The target is the substrate-binding protein of a bacterial molybdate ABC transporter, which captures molybdate for import into the cell. The site addressed here combines strands with neighboring helices and loops, and offers both nonpolar and polar side chains.

Target sequence: MNLSKPVLFICALLLSLSAHAEKITIAAAADLKFAMDEIVTTFKKTNPADELDVVYGSSGNFNTQIQQGAPYDLFFSADIGFARELFKNGLAASDVMPYAVGRIVLWSASHDATKMNLDSLSDPKITRIAIANPKHAPYGRRAEEALRAAGLWDKLAPKLVYGENIAQTAQFVQTGNAQVGIVALSLAVNPELANKGGYWLIPDKLHAPLEQGFVVTKRAAGNGLAKKFADYMGSKPARAVMTKYGFVLPGDVASK

The starting design is a minibinder of 63 residues: MKKRVTFEIKDNKVDEEKLKKLGFSDDLIEIIKFAIETFEGNELIKEIKNKKGELYELRFKRI

Predicted structure:
């Protein structure tokens, strides 16, 4: 009878491997696509056994889905109000942690955006303008606010093409589905995506600030990896990546 | 290396076995199901990596 030590050792080893593997799933605002991918890549170099899945999308949709029980362990919202809503509703296991202020830009693959402003969008040769869907995307709401502040919303409405999130909106611009878009600065400054037309920074007085915050969700309360990654977001390496992609960080607003 | 796959969905139900065969974990399949329950209109396009890190563009069309 040979069910003794070798079989027991193999079972114990398998249980041990299972017990050491931690996993989180991150709901991340789509303006974080490049920054968060880089942060996770760097984080995994010192944590190679850990599994981190990042799902990018609009923060309004994530808020609805998490309220309905979707199994996300962290939520990075481009609108801090959504993170605050989860906290108020008992769906957070952490305080709301501000992490950035975002900016919006005009961006084009076919036009020199550095020579544009919002009034340029009225040109009859511009027939498709991409924004994120303002019903649930924070960047879409700020785009609507800016267009309304300029008196352009109703006039431009027939030209609008809606992305489900700000990364899809940027993709519409890159592929020519839209000739111009209002996109996140963080996406427009990526050198691998840089369009020859550059971008035009939309004045922040035309819209409410894009204050951004994250929470550890209630379901992740006992998840050590979720806590470790949340803490990592405050580290010098993670903050450097965020600044590289054009995010303004808490505590840095007045320095540059 | 983005792979494109289309699903036809009825009553917001998706073929979970097809998602498993594409390498999506149970947690990611549950996330996809919540996205299907919450999107507006007749078509959802979701970009998401499977458990092997392979990037997919999943298109869900309501029928």

All structures and effects on binding described here are inferred by computation, not observed in experiments.

At the start, the binder relies mainly on its second helix. There L28 rests against target D53, E30 against target P71, and I31 against target T25, P71 and Y72, while F34 and T38 both reach target Q65. Outside the helix, binder S25 hydrogen-bonds to target K23, and binder E40 and E47 form salt bridges with target K135 and K33, respectively.

Design 1 makes the replacement I45V in the binder's second strand, where isoleucine only grazes target Q168. When I45V is introduced, the complex is predicted to be tighter. Valine, one carbon smaller, keeps the beta branching that suits a strand and makes the same marginal contact, so the contacts do not explain the gain. This becomes the best design so far, the base for further replacements.

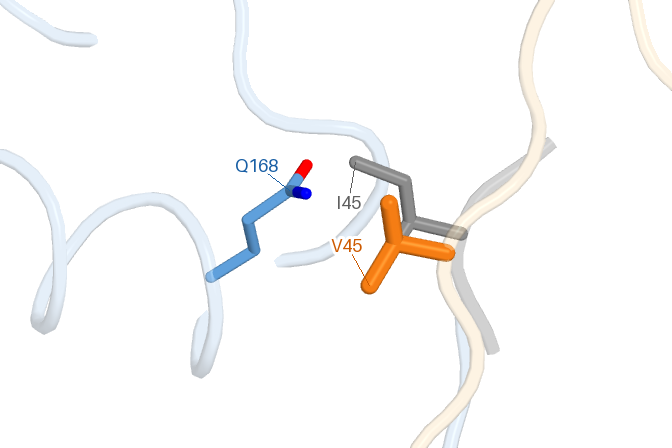
I45V beside target Q168, with the old side chain in gray, the new one in orange and target residues in blue. Only one of the repeated predictions is pictured each time, with dashes for its possible hydrogen bonds; only those that persist from model to model count as bonds in the text.

Design 2 tries K2R in a loop at the binder's amino terminus, where lysine brushes target Q171. Owing to K2R, the modelled complex weakens. Arginine retains both the positive charge and the faint contact, leaving no evident cause for the loss. K2 stays.

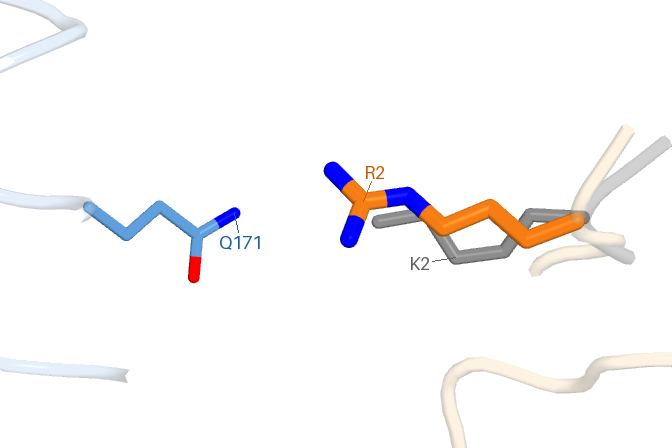
K2R beside target Q171.

Design 3 combines F34Y/V45S/I48H. In the binder's helix, F34 covers target Q65, Q68, G69, A70 and P71; in its strand, V45 and I48 just reach target Q168 and V55, respectively. Should these replacements be made, recognition of the target is expected to deteriorate sharply. Y34 adds a hydrogen bond to the backbone of target Q68 and H48 settles against target V55, but S45 has no lasting contact, and the salt bridge from binder E47 to target K33 disappears. Making two nonpolar strand residues polar may be costly, although no single replacement can be blamed. None is kept.

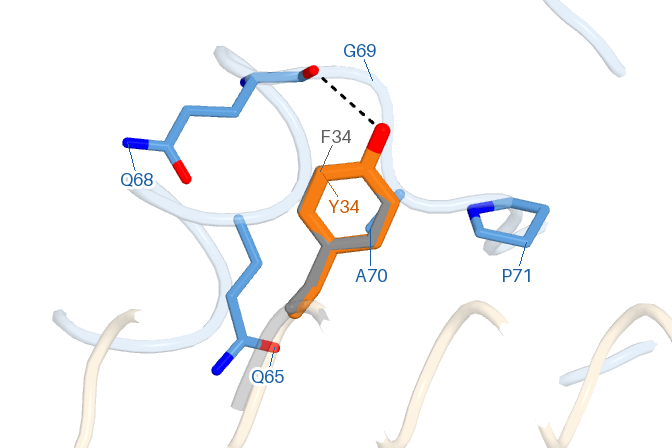
F34Y with target Q65, Q68, G69, A70 and P71.

Design 4 changes the same broadly contacting phenylalanine on its own, as F34V. This replacement makes predicted binding stronger. Valine touches only target Q65 and A70, while binder T38 gives up its hydrogen bond to target Q65 and gains contact with target T64. A smaller side chain may let the helix sit more comfortably, even though it touches fewer residues. The best design so far now carries I45V/F34V.

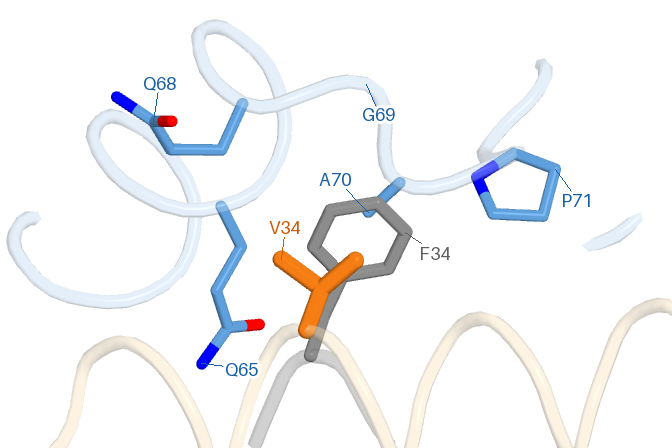
F34V with target Q65, Q68, G69, A70 and P71.

Design 5 places L44D in the second strand, where leucine has no persistent partner on the target. The L44D variant, set against the best design so far, is predicted to be a much weaker binder. Aspartate hydrogen-bonds to target N61 and the binder shifts, gaining hydrogen bonds to target Q171 and N165, while binder D27 loses its contact with target P71 and its salt bridge with target R219. The new bonds may not repay those losses and the cost of stripping water from a carboxylate. This design is set aside.

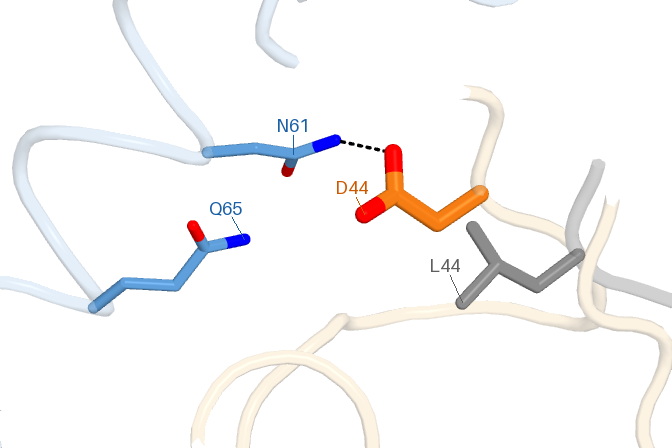
L44D with target N61 and Q65.

Design 6 puts N42P in a binder loop, where asparagine makes no regular contact with the target. When N42P is introduced, the computed complex is about as tight as before. Proline does not engage the target either, and the loop apparently tolerates its more restricted backbone. N42 is retained.

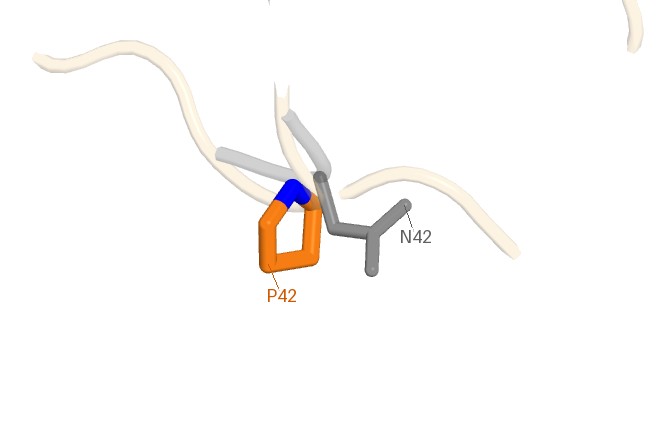
N42P, with no target residue near enough to be drawn.

Design 7 combines K2L/L44D/K46L. Binder K2 skims target Q171, L44 has no steady partner, and K46, in the second strand, lightly touches target V55 and Y72. Owing to these replacements, the complex is predicted to strengthen. L46 packs against target V55 and F62, D44 again bonds to target N61, and L2 only brushes target K33 and Q171. The binder shifts, bringing its D27 to target K23, A35 to target Q65 and E43 to target E164.

Because L44D alone is strongly unfavorable, one or both new leucines must change the balance. L46 is the likelier contributor, since it puts hydrocarbon in place of a charge beside a nonpolar patch, but no design isolates it. All three replacements join I45V/F34V in the best design so far.

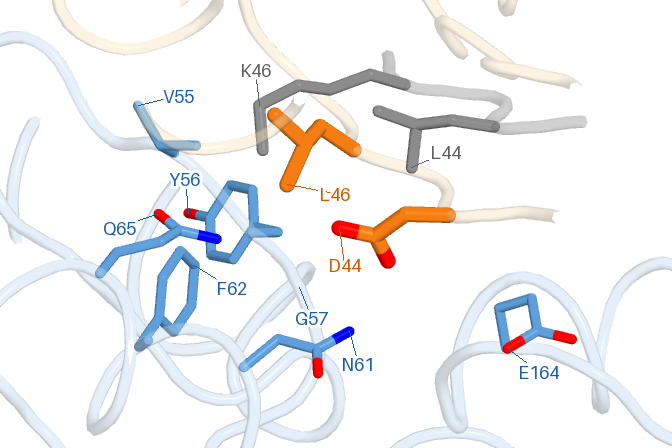
K46L and L44D with target residues including V55, N61, F62 and E164.

Design 8 makes L28M in the second helix, where leucine lies against target D53. Should L28M be made, predicted recognition of the target will deteriorate. Methionine touches the same residue, so the contacts offer no explanation, though its more flexible chain may cost more to hold in place. L28 stays.

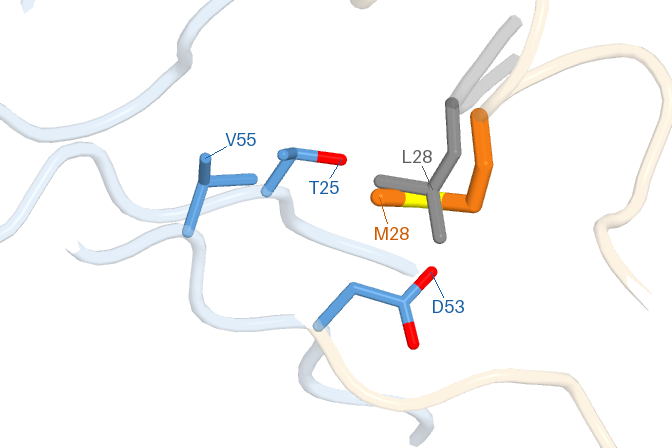
L28M with target T25, D53 and V55.

Design 9 tries V45K. By now this strand valine packs against target E164 and Q168, and its backbone hydrogen-bonds to target N165. V45K makes modelled binding weaker. Lysine keeps only a glancing contact with target Q168 and forms no salt bridge with target E164. The binder moves, and its D44 comes close to that same acidic residue. Lost packing, the lost backbone bond and charge repulsion plausibly all contribute. V45 is kept.

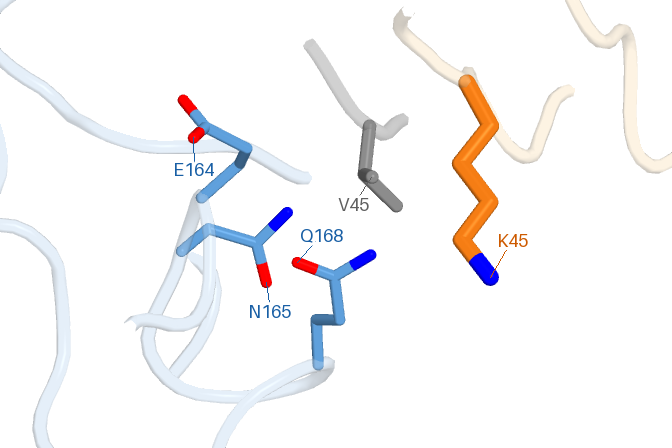
V45K with target E164, N165 and Q168.

Design 10 combines T38Q/V45S/L46F. Binder T38, in the helix, now leans on target Q68, while V45 meets target E164, N165 and Q168, and L46 meets target V55 and F62. This variant, set against the best design so far, is a far weaker binder in the prediction. Q38 touches target T64 and Q65, and S45 keeps the backbone bond while adding hydrogen bonds to target N165 and Q168. However, F46 loses target F62, and binder D44 approaches the like charge of target E164. Added hydrogen bonds seem a poor exchange for fitted nonpolar packing, though the three effects cannot be separated. The set is dropped.

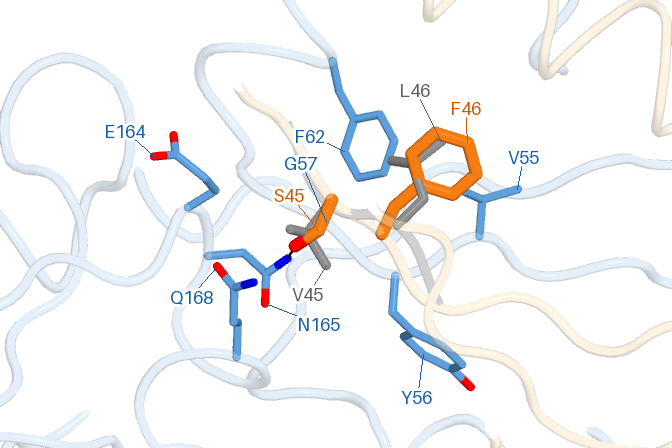
V45S and L46F with target residues including V55, F62, N165 and Q168.

Design 11 reverses a charge with E37R, at a helix position that has no sustained contact with the target. When E37R is introduced, the complex is predicted to be essentially no different. Arginine also finds no partner, which probably explains the indifference, although binder E30 slips off target P71. E37 remains.

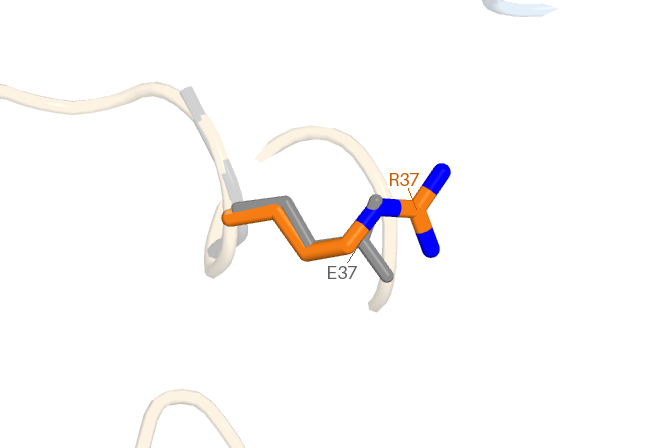
E37R, with no target residue close enough to be shown.

Design 12 combines V34D/E43R/L46I. Binder V34 rests on target Q65 and A70, E43 in the strand on target E164, and L46 on target V55 and F62. Owing to these replacements, the computed complex weakens. D34 keeps only target A70 and I46 only target V55, while R43 touches target E164 without forming a salt bridge. Thinner packing in both helix and strand is a likely cause, with the share of each unknown. None is carried forward.

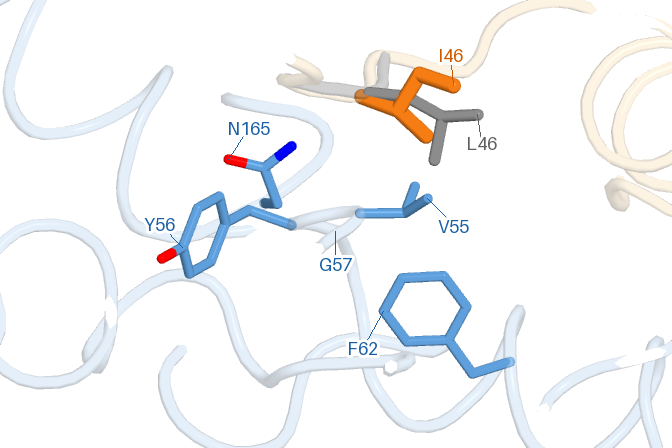
L46I with target V55, Y56, G57, F62 and N165.

Design 13 replaces three acidic binder residues through D27Y/E30L/E43Y. In the helix, D27 forms a salt bridge with target K23 and E30 touches target P71; in the strand, E43 touches target E164. Should these replacements be made, recognition is expected to deteriorate greatly. The binder can no longer be placed reliably on the target, so new contacts cannot be assigned. Losing the salt bridge or adding bulky rings might be responsible, but this is conjecture. All three acidic residues stay.

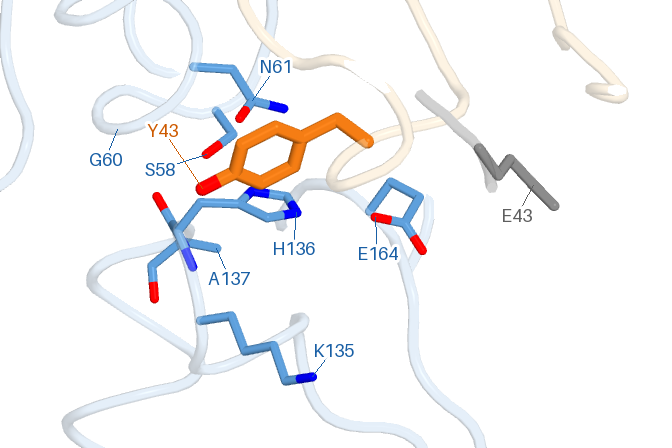
E43Y, with the variant laid onto the earlier design's pose, beside target residues including N61, K135 and E164.

Design 14 makes L55M in the binder's third strand, where leucine just reaches target K33. L55M makes no appreciable difference to predicted binding. Methionine lies against target Y56, and binder D27 adds packing with target K23, but these contacts seem to contribute little. L55 is retained.

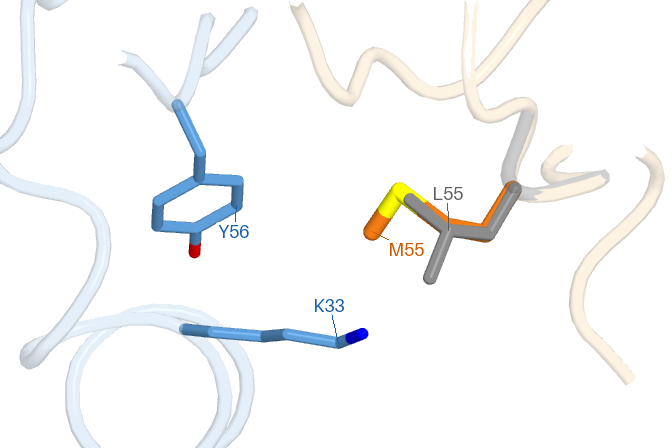
L55M with target K33 and Y56.

Design 15 tries A35N in the second helix, where alanine sits against target Q65. The A35N variant, set against the best design so far, is predicted to bind more weakly. Asparagine keeps that contact and hydrogen-bonds to target Y72, but binder E30 loses target P71 and binder V34 loses target Q65. The larger, polar side chain may disturb the seating of the helix. A35 stays.

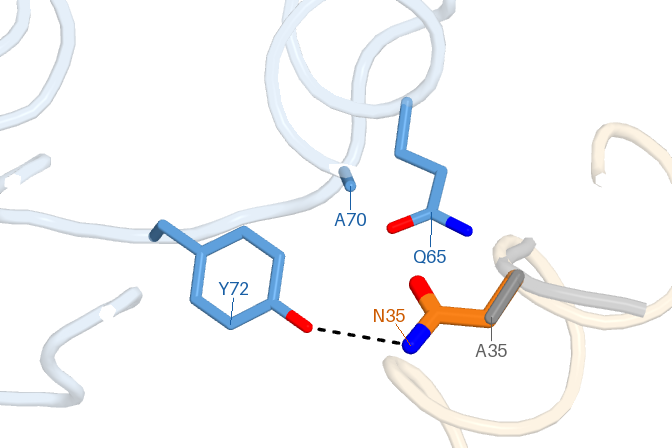
A35N with target Q65, A70 and Y72.

Design 16 combines I31Y/V34Y/L46H. Binder I31 nestles against target T25, P71 and Y72, V34 against target Q65 and A70, and L46 against target V55 and F62. When these replacements are introduced, the modelled complex is much weaker. Y31 hydrogen-bonds to target T25, and Y34 to the backbone of target Q68 and G69, yet the three positions lose target Y72, Q65 and F62, respectively. Polar rings probably fit these surfaces less well than aliphatic side chains, although their individual effects are unresolved. The set is not kept.

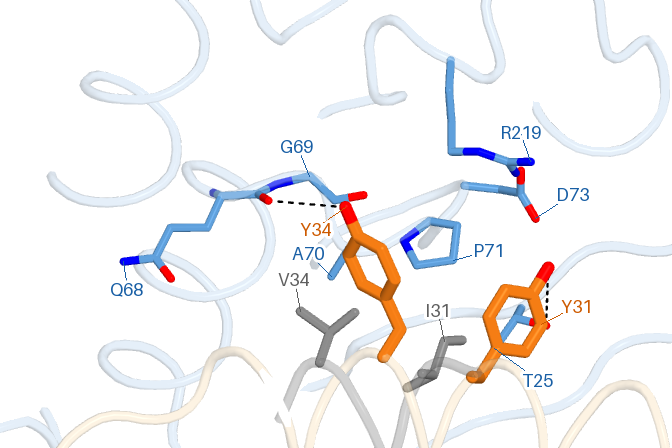
V34Y and I31Y with target residues including T25, Q68, G69, A70 and P71.

The best design overall is design 7, which carries K2L/F34V/L44D/I45V/K46L. It is predicted to bind far better than the starting design, and its interface is modelled with confidence.

Final sequence: MLKRVTFEIKDNKVDEEKLKKLGFSDDLIEIIKVAIETFEGNEDVLEIKNKKGELYELRFKRI

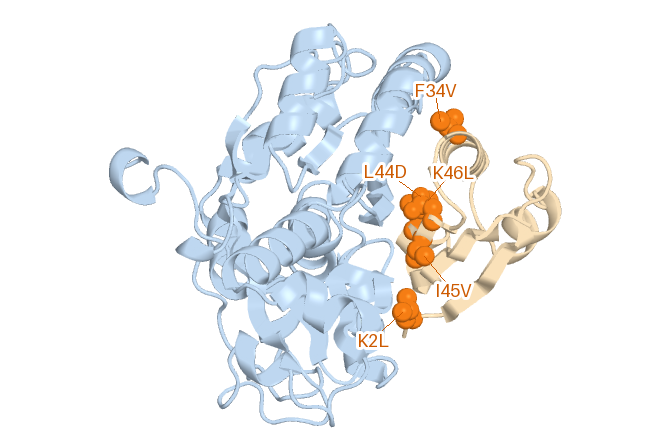
The whole final complex, with the target in pale blue, the binder in pale orange and side chains that differ from the start as orange spheres.

The predictions favor a binder that meets this target with one helix and one strand. On the helix, they favor compact nonpolar side chains: L28 against target D53, I31 against target T25, P71 and Y72, and the small V34 and A35 against target Q65. On the strand, they favor V45 against target E164 and Q168 and, on evidence from combined replacements, L46 spanning target V55 and F62.

Polar contacts accompany this packing. The backbones of binder V45 and E47 bond to target N165 and Y56, and binder D27, E47 and K49 form salt bridges with target K23, K33 and D37, respectively. Binder D44 bonds to target N61, but appears in a favored design only alongside L2 and L46. Binder positions 37, 42 and 55 tolerate the replacements tried.

The predictions disfavor aromatic rings at binder position 34, methionine at 28, asparagine at 35, lysine at 45 and arginine at 2, as well as the combinations that put serine at 45, pull position 46 off target F62, or remove the acids at 27, 30 and 43 together. Above all, they disfavor giving up close nonpolar packing in exchange for extra hydrogen bonds.